# Fitting a nanobody to mannitol enzyme IIA

The starting design is a 113-residue nanobody that sits against a helix and nearby loops of its target, the mannitol-specific phosphotransferase enzyme IIA component from Bacillota. All structures and binding effects here are computed predictions, not measurements.

Target: MPFIQTEMIRLNQTFNTTAEAINAAGEVLHAAGCVSPAYIEAMHERQALSSVYIGNQVAIPHGTEEAKSAVQKTGISIIQVPEGVDFGGKTAKLVIGIAGVNDEHLELLSQIAVICSDEDNVERLVRAETKEEILSLFMEEVA

Starting binder: DVQLQASGGGSVQAGGSLRLSCVASQNISIFHSHGWYRQVPGSQRERVALIVLDDIGYAGSVEGRFTISRDNAKNSIYLQMNNLKPEDSAVYYCRASNKYDYWGQGTQVTVSS

Backbone model:
Amino acid sequence: MPFIQTEMIRLNQTFNTTAEAINAAGEVLHAAGCVSPAYIEAMHERQALSSVYIGNQVAIPHGTEEAKSAVQKTGISIIQVPEGVDFGGKTAKLVIGIAGVNDEHLELLSQIAVICSDEDNVERLVRAETKEEILSLFMEEVA
Amino acid sequence: DVQLQASGGGSVQAGGSLRLSCVASQNISIFHSHGWYRQVPGSQRERVALIVLDDIGYAGSVEGRFTISRDNAKNSIYLQMNNLKPEDSAVYYCRASNKYDYWGQGTQVTVSS
Repeated sequence: MPFIQTEMIRLNQTFNTTAEAINAAGEVLHAAGCVSPAYIEAMHERQALSSVYIGNQVAIPHGTEEAKSAVQKTGISIIQVPEGVDFGGKTAKLVIGIAGVNDEHLELLSQIAVICSDEDNVERLVRAETKEEILSLFMEEVA
Repeated sequence: DVQLQASGGGSVQAGGSLRLSCVASQNISIFHSHGWYRQVPGSQRERVALIVLDDIGYAGSVEGRFTISRDNAKNSIYLQMNNLKPEDSAVYYCRASNKYDYWGQGTQVTVSS
């Protein structure tokens, strides 16, 4: 996962609403120069069409297909939410923002979905105490 | 144990159409990702089309010509291939994923000029 760095990881976050969690995931991507603010709006639009919750307490906020022009470079934000946050009636403890240029977007979605389909991986990520632990797990699973 | 059965390949002239089918041995709702890939002998398998949750993407070389679709009632994933070109000739493999990857056995597509 060449698009995950410790700067893209937020530990122990608390959110009251789905919208707050999506904004946080998008703001990490924006601060890193990956997306424009229009992409964050598109992330909310995508959640409204059909939930970005993928199971195992993981949500993967990402923009609509129409928002491709709002992505400057590929990036992944990882937000740890130990107390959970609602995503369409499901509880997410990991909120992973995804923005990709060209063909990288859907490949990243697929890779993250596979990794997070393993309950042991999600449990390790939710319980991680350092950003390096989270980064190390993603490098381990991709390699 | 999950098995995928790919079918629908064949020979067609350039400009023609084919529809590939991939039938799963279990309810396809257990997968979060579905895809079609193709391979020419001596080359790496390349992605052609992908569904992740409800998001769909295509390789640039087939965009506008190919359509991937899902039919949960028939446990099937399809690839509609229109305006076929000789460079589309390959073995096409379907893929379905949850925490494991599952692959179909492939179906040959041959496009003649």

Numbering runs sequentially along each chain, with no antibody scheme. The binder's CDR2 loop supplies much of the interface. Its Leu50 and Val52 rest on the target helix around Leu106, while its Leu53 meets target Ile54 and Ile60. Binder Asp54 hydrogen-bonds to target Ser50, and binder Asp55 engages target Arg46 and His62.

The binder's His32 (CDR1) lies against target Ala113 and Val114, its Lys99 (CDR3) touches target Ser117 and Asp118, and its framework Arg47 pairs with target Glu107. Each mutant is built on and compared with the baseline, the best design so far. Substitutions are always in the binder.

## CDR2 and the surface around target Ile54

In the Asp55Phe/Gly57Asp mutant, the predicted interaction with the target weakens. Asp55 gives up a salt bridge to target Arg46 and a hydrogen bond to target His62. The phenyl ring lies against both and against nearby hydrophobic residues, while the new Asp57 pairs with Arg46 but approaches negatively charged target Glu65. The pose also shifts, making the cause hard to isolate.

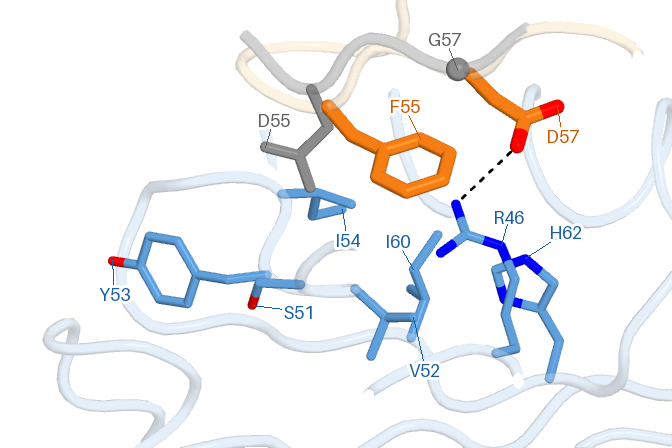
Asp55Phe and Gly57Asp near target Arg46, Ile54 and His62, with the old binder laid onto the new pose (old side chains gray, new ones orange, target residues blue). Here and below, any dashes link polar atoms that lie close in one sampled model; only those that persist from model to model count as bonds in the text.

For Leu53Phe/Tyr100Asn, the predicted outcome is a gain of affinity. Phe53 keeps leucine's contact with target Ile54 and trades target Ile60 for Leu109 and Ala113. The larger ring plausibly spans this hydrophobic patch better, though Tyr100Asn, with no stable contact before or after, could help indirectly. Both substitutions join the baseline.

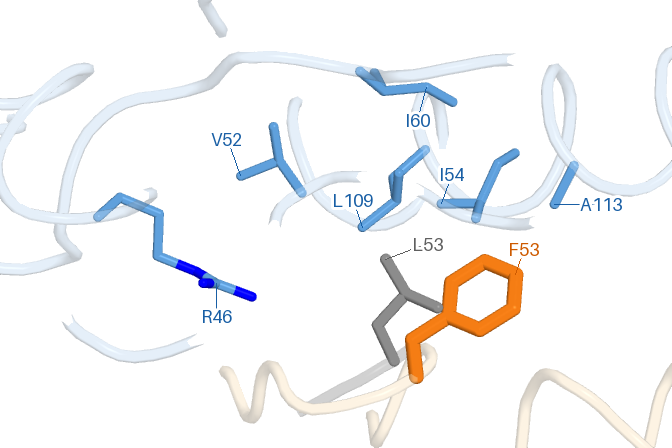
Leu53Phe among target Ile54, Ile60, Leu109 and Ala113.

## Along the target helix

Under His34Ile/Ser97Lys, the interface is expected to become stronger. Lys97 reaches target Val114, which the short serine did not, while position 34 stays out of steady contact. Lysine's long hydrocarbon stem may suit the valine, but neither substitution is tested alone. Both carry forward, even though binder Arg47 loses its salt bridge to target Glu107.

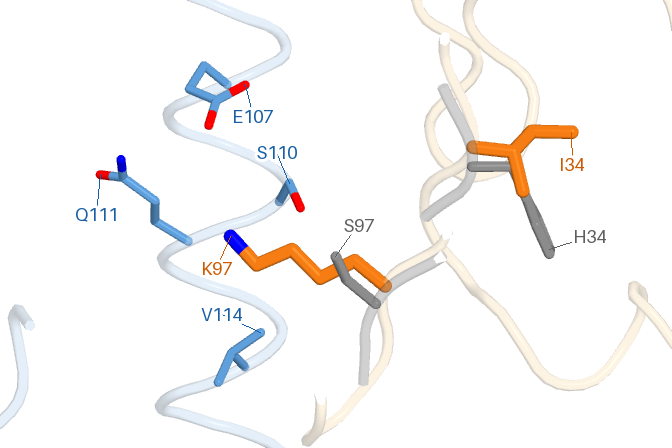
Ser97Lys and His34Ile, with target Glu107, Ser110 and Val114.

In the Gly57Leu/Tyr58Phe/Lys99Leu mutant, the modelled interaction weakens. Leu57 adds packing against target Asp103 and Leu106, while positions 58 and 99 remain marginal. Binder Arg47 regains its salt bridge, but other polar links disappear, including binder Glu63's pairing with target Lys68. Those losses may outweigh the added packing.

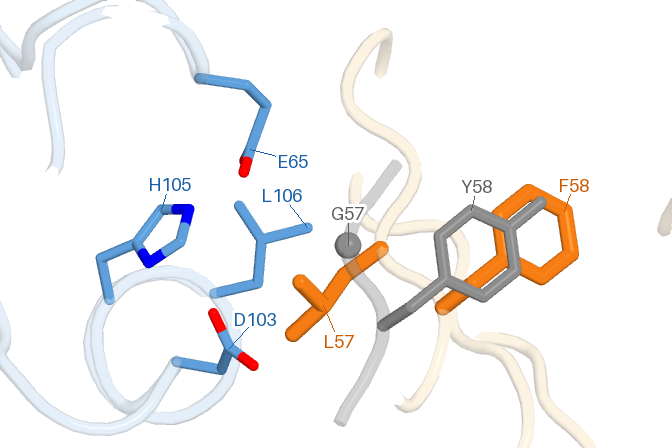
Gly57Leu and Tyr58Phe near target Glu65, Asp103 and Leu106.

For Leu50Ser/Arg95Thr, the prediction is essentially unchanged affinity, so the baseline stays. Ser50 gives up most of leucine's contact with target Leu106, and Thr95 loses arginine's salt bridge to target Glu107. In possible compensation, binder Lys97 pairs with that glutamate, and binder His32 takes over from its neighbor Ser33 in hydrogen-bonding to target Ser110.

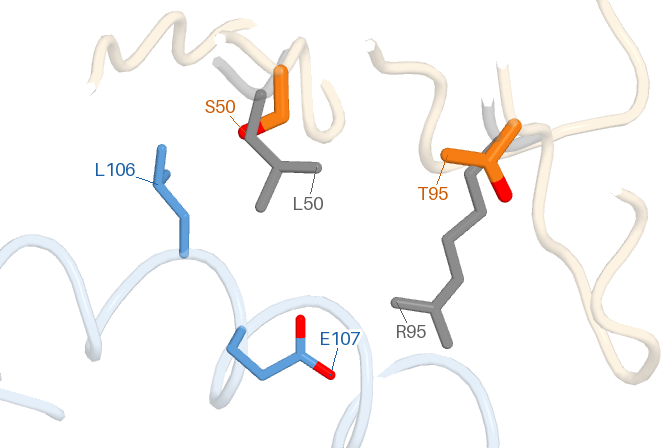
Leu50Ser and Arg95Thr beside target Leu106 and Glu107.

Under Leu50Val alone, the interface is predicted to strengthen, and this becomes the baseline. Valine only grazes target Leu106, and binder Ser33, Tyr37 and Arg47 each lose a hydrogen bond. However, binder His32 again bonds to both the backbone and side chain of target Ser110. A smaller residue at position 50 seems to let CDR1 settle differently against the helix.

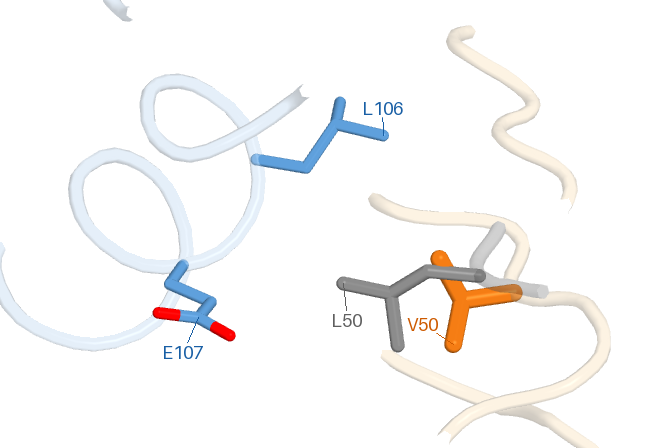
Leu50Val beside target Leu106 and Glu107.

## CDR1 and target Ser110

In the Ser33Gly/Asp54Asn/Asn98Ser mutant, the computed interaction weakens. Positions 33 and 98 have little contact before or after, but neutral Asn54 loses aspartate's hydrogen bond to target Ser50. That is the most visible suspect, although glycine may also loosen CDR1.

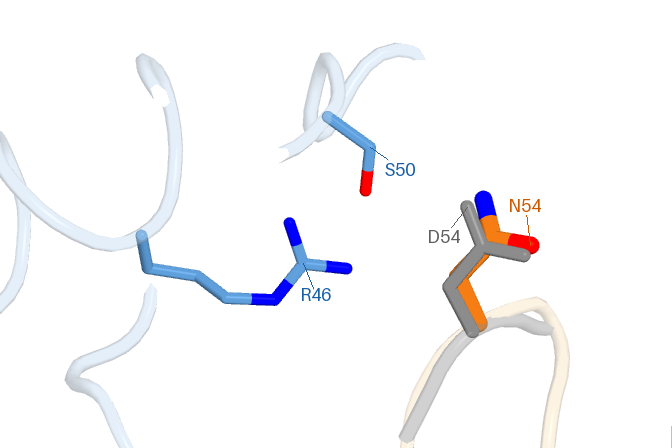
Asp54Asn near target Arg46 and Ser50.

For Ser29Asn/Ser33Asp, the predicted result is a loss of affinity. Position 29 makes no lasting contact either way. Asp33 hydrogen-bonds to target Ser110, which serine only brushed, but binder His32 loses its hold on that residue. The pose shifts, and binder Phe31 lands on target Ile54, Gly55 and Asn56.

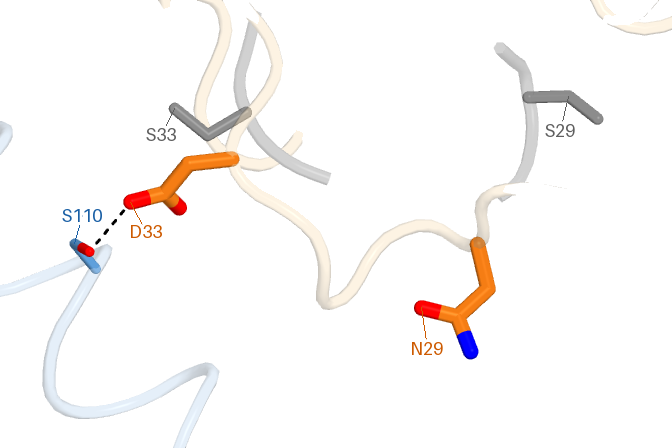
Ser33Asp and Ser29Asn, with target Ser110.

Under Ser33Asp alone, the interface is expected to become weaker. The same exchange occurs, so it does not require Ser29Asn: Asp33 takes target Ser110, binder His32 lets go, and binder Phe31 gains packing. The new contacts appear to be worth less than those they displace.

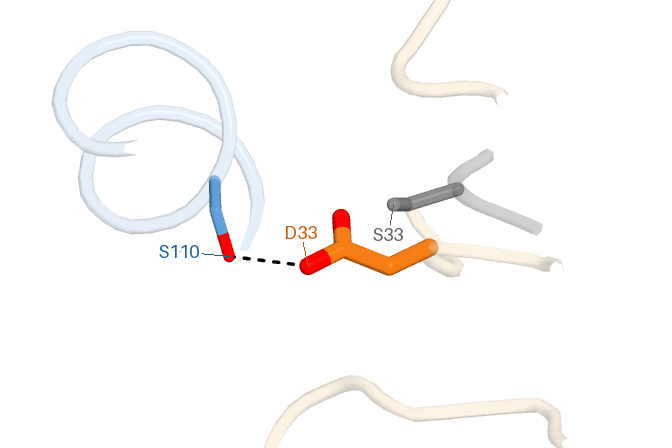
Ser33Asp beside target Ser110.

In the Ser33Asp/Asp101Ser mutant, the predicted interaction weakens. Position 101 has no stable target contact in either form. Removing its charge offsets the one added at 33, yet binder His32 still loses target Ser110 to Asp33. This suggests a local problem rather than one of net charge.

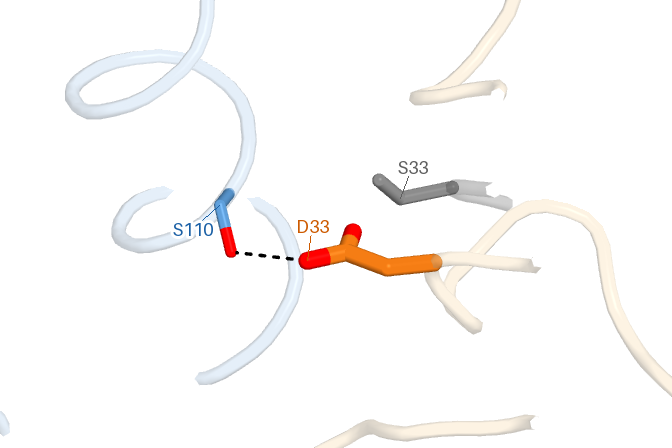
Ser33Asp in the double mutant, with target Ser110.

## Across the three binding loops

For Phe53Leu/Asp54Ser/Tyr58Leu, the prediction is a large loss of affinity. Leu53 keeps target Ile54 and Ala113 but no longer reaches Leu109. Ser54 hydrogen-bonds to target Arg46 instead of Ser50, and position 58 loses a faint contact with target Asp103. Binder His32 also releases target Ser110, so several losses probably add up.

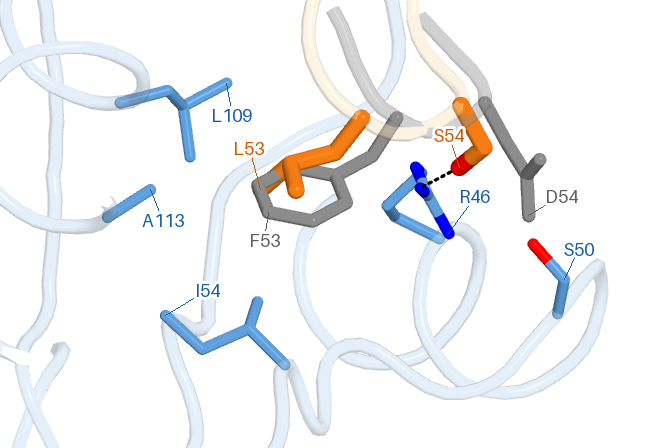
Phe53Leu and Asp54Ser among target Arg46, Ser50, Ile54, Leu109 and Ala113.

Under Asn98Gly/Asp101Ala, the modelled interface becomes weaker. Direct contacts do not explain this: position 98 still skims target Val114, and position 101 remains uninvolved. Binder His32 loses its bond to the backbone of target Ser110, perhaps an indirect effect of altering CDR3.

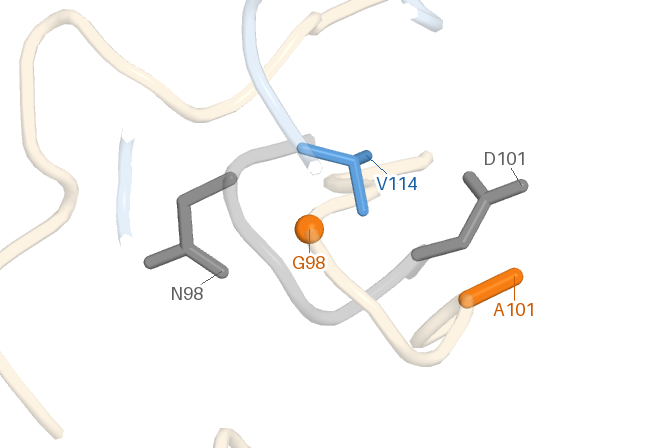
Asn98Gly and Asp101Ala, with target Val114.

In the Asp55Leu/Lys99His mutant, the predicted interaction weakens greatly. Leu55 touches target His62 and Leu109, but cannot reproduce aspartate's polar bonds to target Arg46 and His62. Neighboring binder Asp54 also loses target Ser50. A new hydrogen bond from His99 to target Ser117 apparently falls well short of compensating.

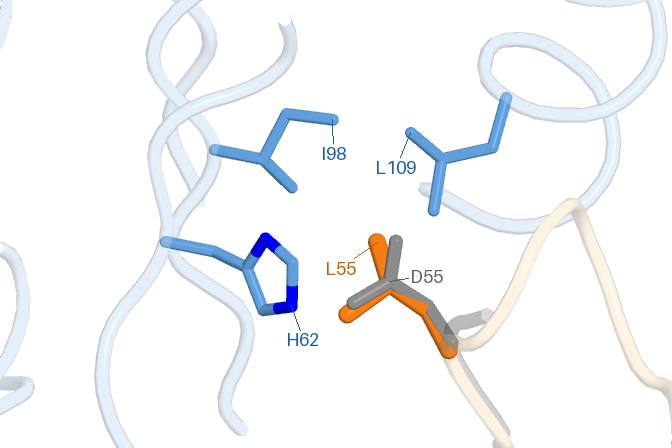
Asp55Leu near target His62, Ile98 and Leu109, with the old binder laid onto the new pose.

For His32Gln/Val50Met/Lys99Tyr, the computed outcome is a steep loss of affinity. Met50 restores packing against target Leu106, and Tyr99 gains contact with target Val114 and hydrogen bonds to target Asp118. But Gln32 keeps only target Ala113, losing histidine's bonds to Ser110, and binder Phe53 leaves target Leu109. The lost contacts seem to matter more than the additions.

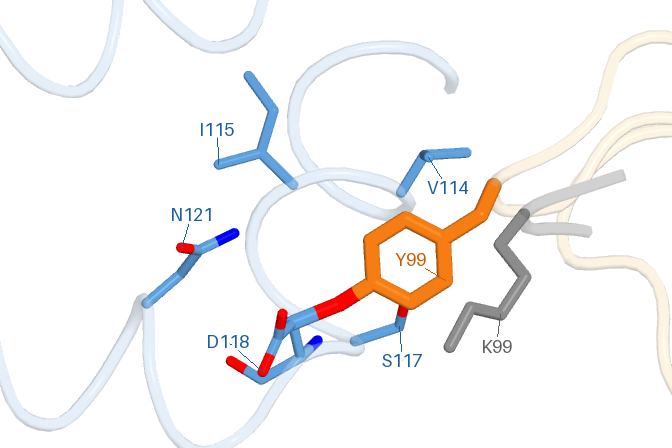
Lys99Tyr near target Val114, Ser117 and Asp118.

Under Asp55Arg, the interface is predicted to become much weaker. Reversing the charge replaces the salt bridge to target Arg46 with two positive groups close together, and the hydrogen bond to target His62 goes too. Arg55 does bond to target Glu65 and the Gly63 backbone, while binder Asp54 switches from target Ser50 to Arg46. As a single substitution, this is the clearest evidence that the site suits aspartate.

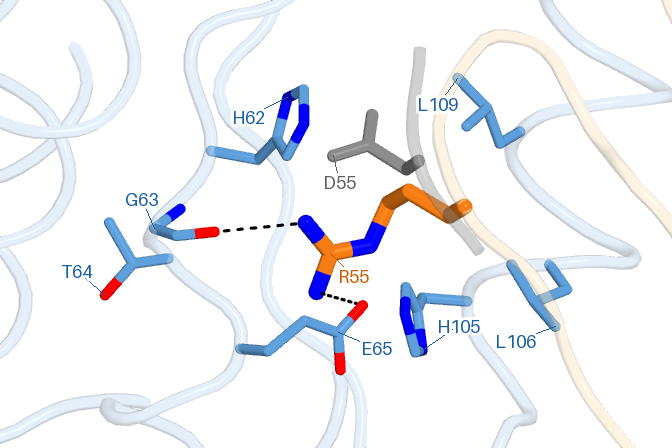
Asp55Arg among target His62, Gly63, Glu65 and Leu106.

In the Asp55Pro/Lys97Pro mutant, the modelled interaction weakens sharply. Pro55 touches target Leu109 but loses all of aspartate's contacts, and Pro97 rests on target Val114, which lysine only brushes in this baseline. Binder His32 loses target Ser110. Proline restricts the backbone, so distorted loops may compound the missing charge at 55.

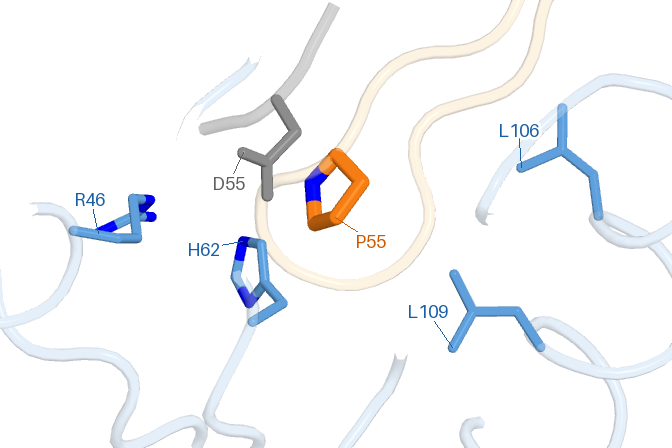
Asp55Pro near target Arg46, His62, Leu106 and Leu109.

For Ile30Arg/Ser33Asp/Ile56Leu, the predicted outcome is a gain of affinity, and all three are kept. Asp33 hydrogen-bonds to target Ser110 despite the nearby negative charge of target Glu107, and this time binder His32 keeps its own bonds. Binder Arg47 also gains a hydrogen bond to the backbone of target Asp103. Position 30 still has no steady contact, and position 56 still only grazes target Glu65 and Leu106. One or both may help accommodate Asp33, but their contacts do not show how.

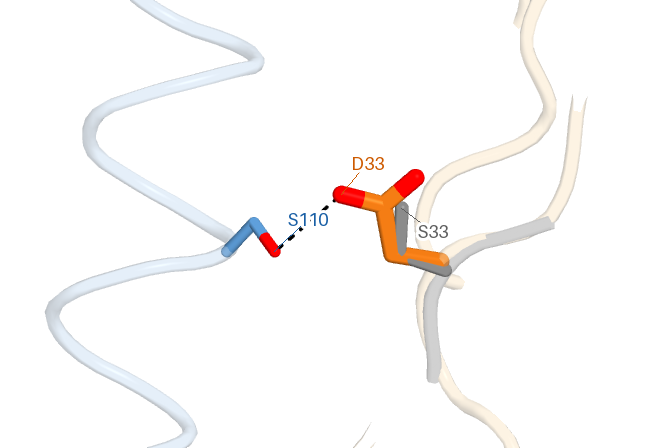
Ser33Asp in the triple mutant, beside target Ser110.

## The whole interface

That last mutant is the best design overall, with predicted binding far better than at the start. It carries Ile30Arg, Ser33Asp, His34Ile, Leu50Val, Leu53Phe, Ile56Leu, Ser97Lys and Tyr100Asn.

Final binder: DVQLQASGGGSVQAGGSLRLSCVASQNISRFHDIGWYRQVPGSQRERVAVIVFDDLGYAGSVEGRFTISRDNAKNSIYLQMNNLKPEDSAVYYCRAKNKNDYWGQGTQVTVSS

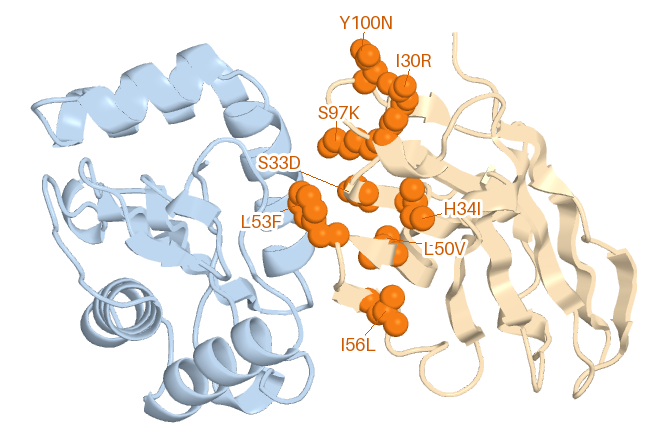
The final complex, with the target pale blue, the binder pale orange and side chains that differ from the start as orange spheres.

The predictions favor a CDR2 that combines hydrophobic packing with well-placed acids. Binder Val52 lies on the helix, and an aromatic Phe53 spans target Ile54, Leu109 and Ala113. Binder Asp54 bonds to target Ser50, and binder Asp55 to target Arg46 and His62. Every mutant replacing either aspartate is predicted to bind less well.

In CDR1, they favor His32 hydrogen-bonded to target Ser110, apparently helped by a compact valine at binder position 50. Binder Asp33 is part of an improvement only when it shares that serine with His32.

The changes to avoid are a positive or nonpolar residue at binder position 55 and anything that pulls His32 off target Ser110. Extra contacts from binder positions 57 or 99 never make up for the losses that accompany them in these models.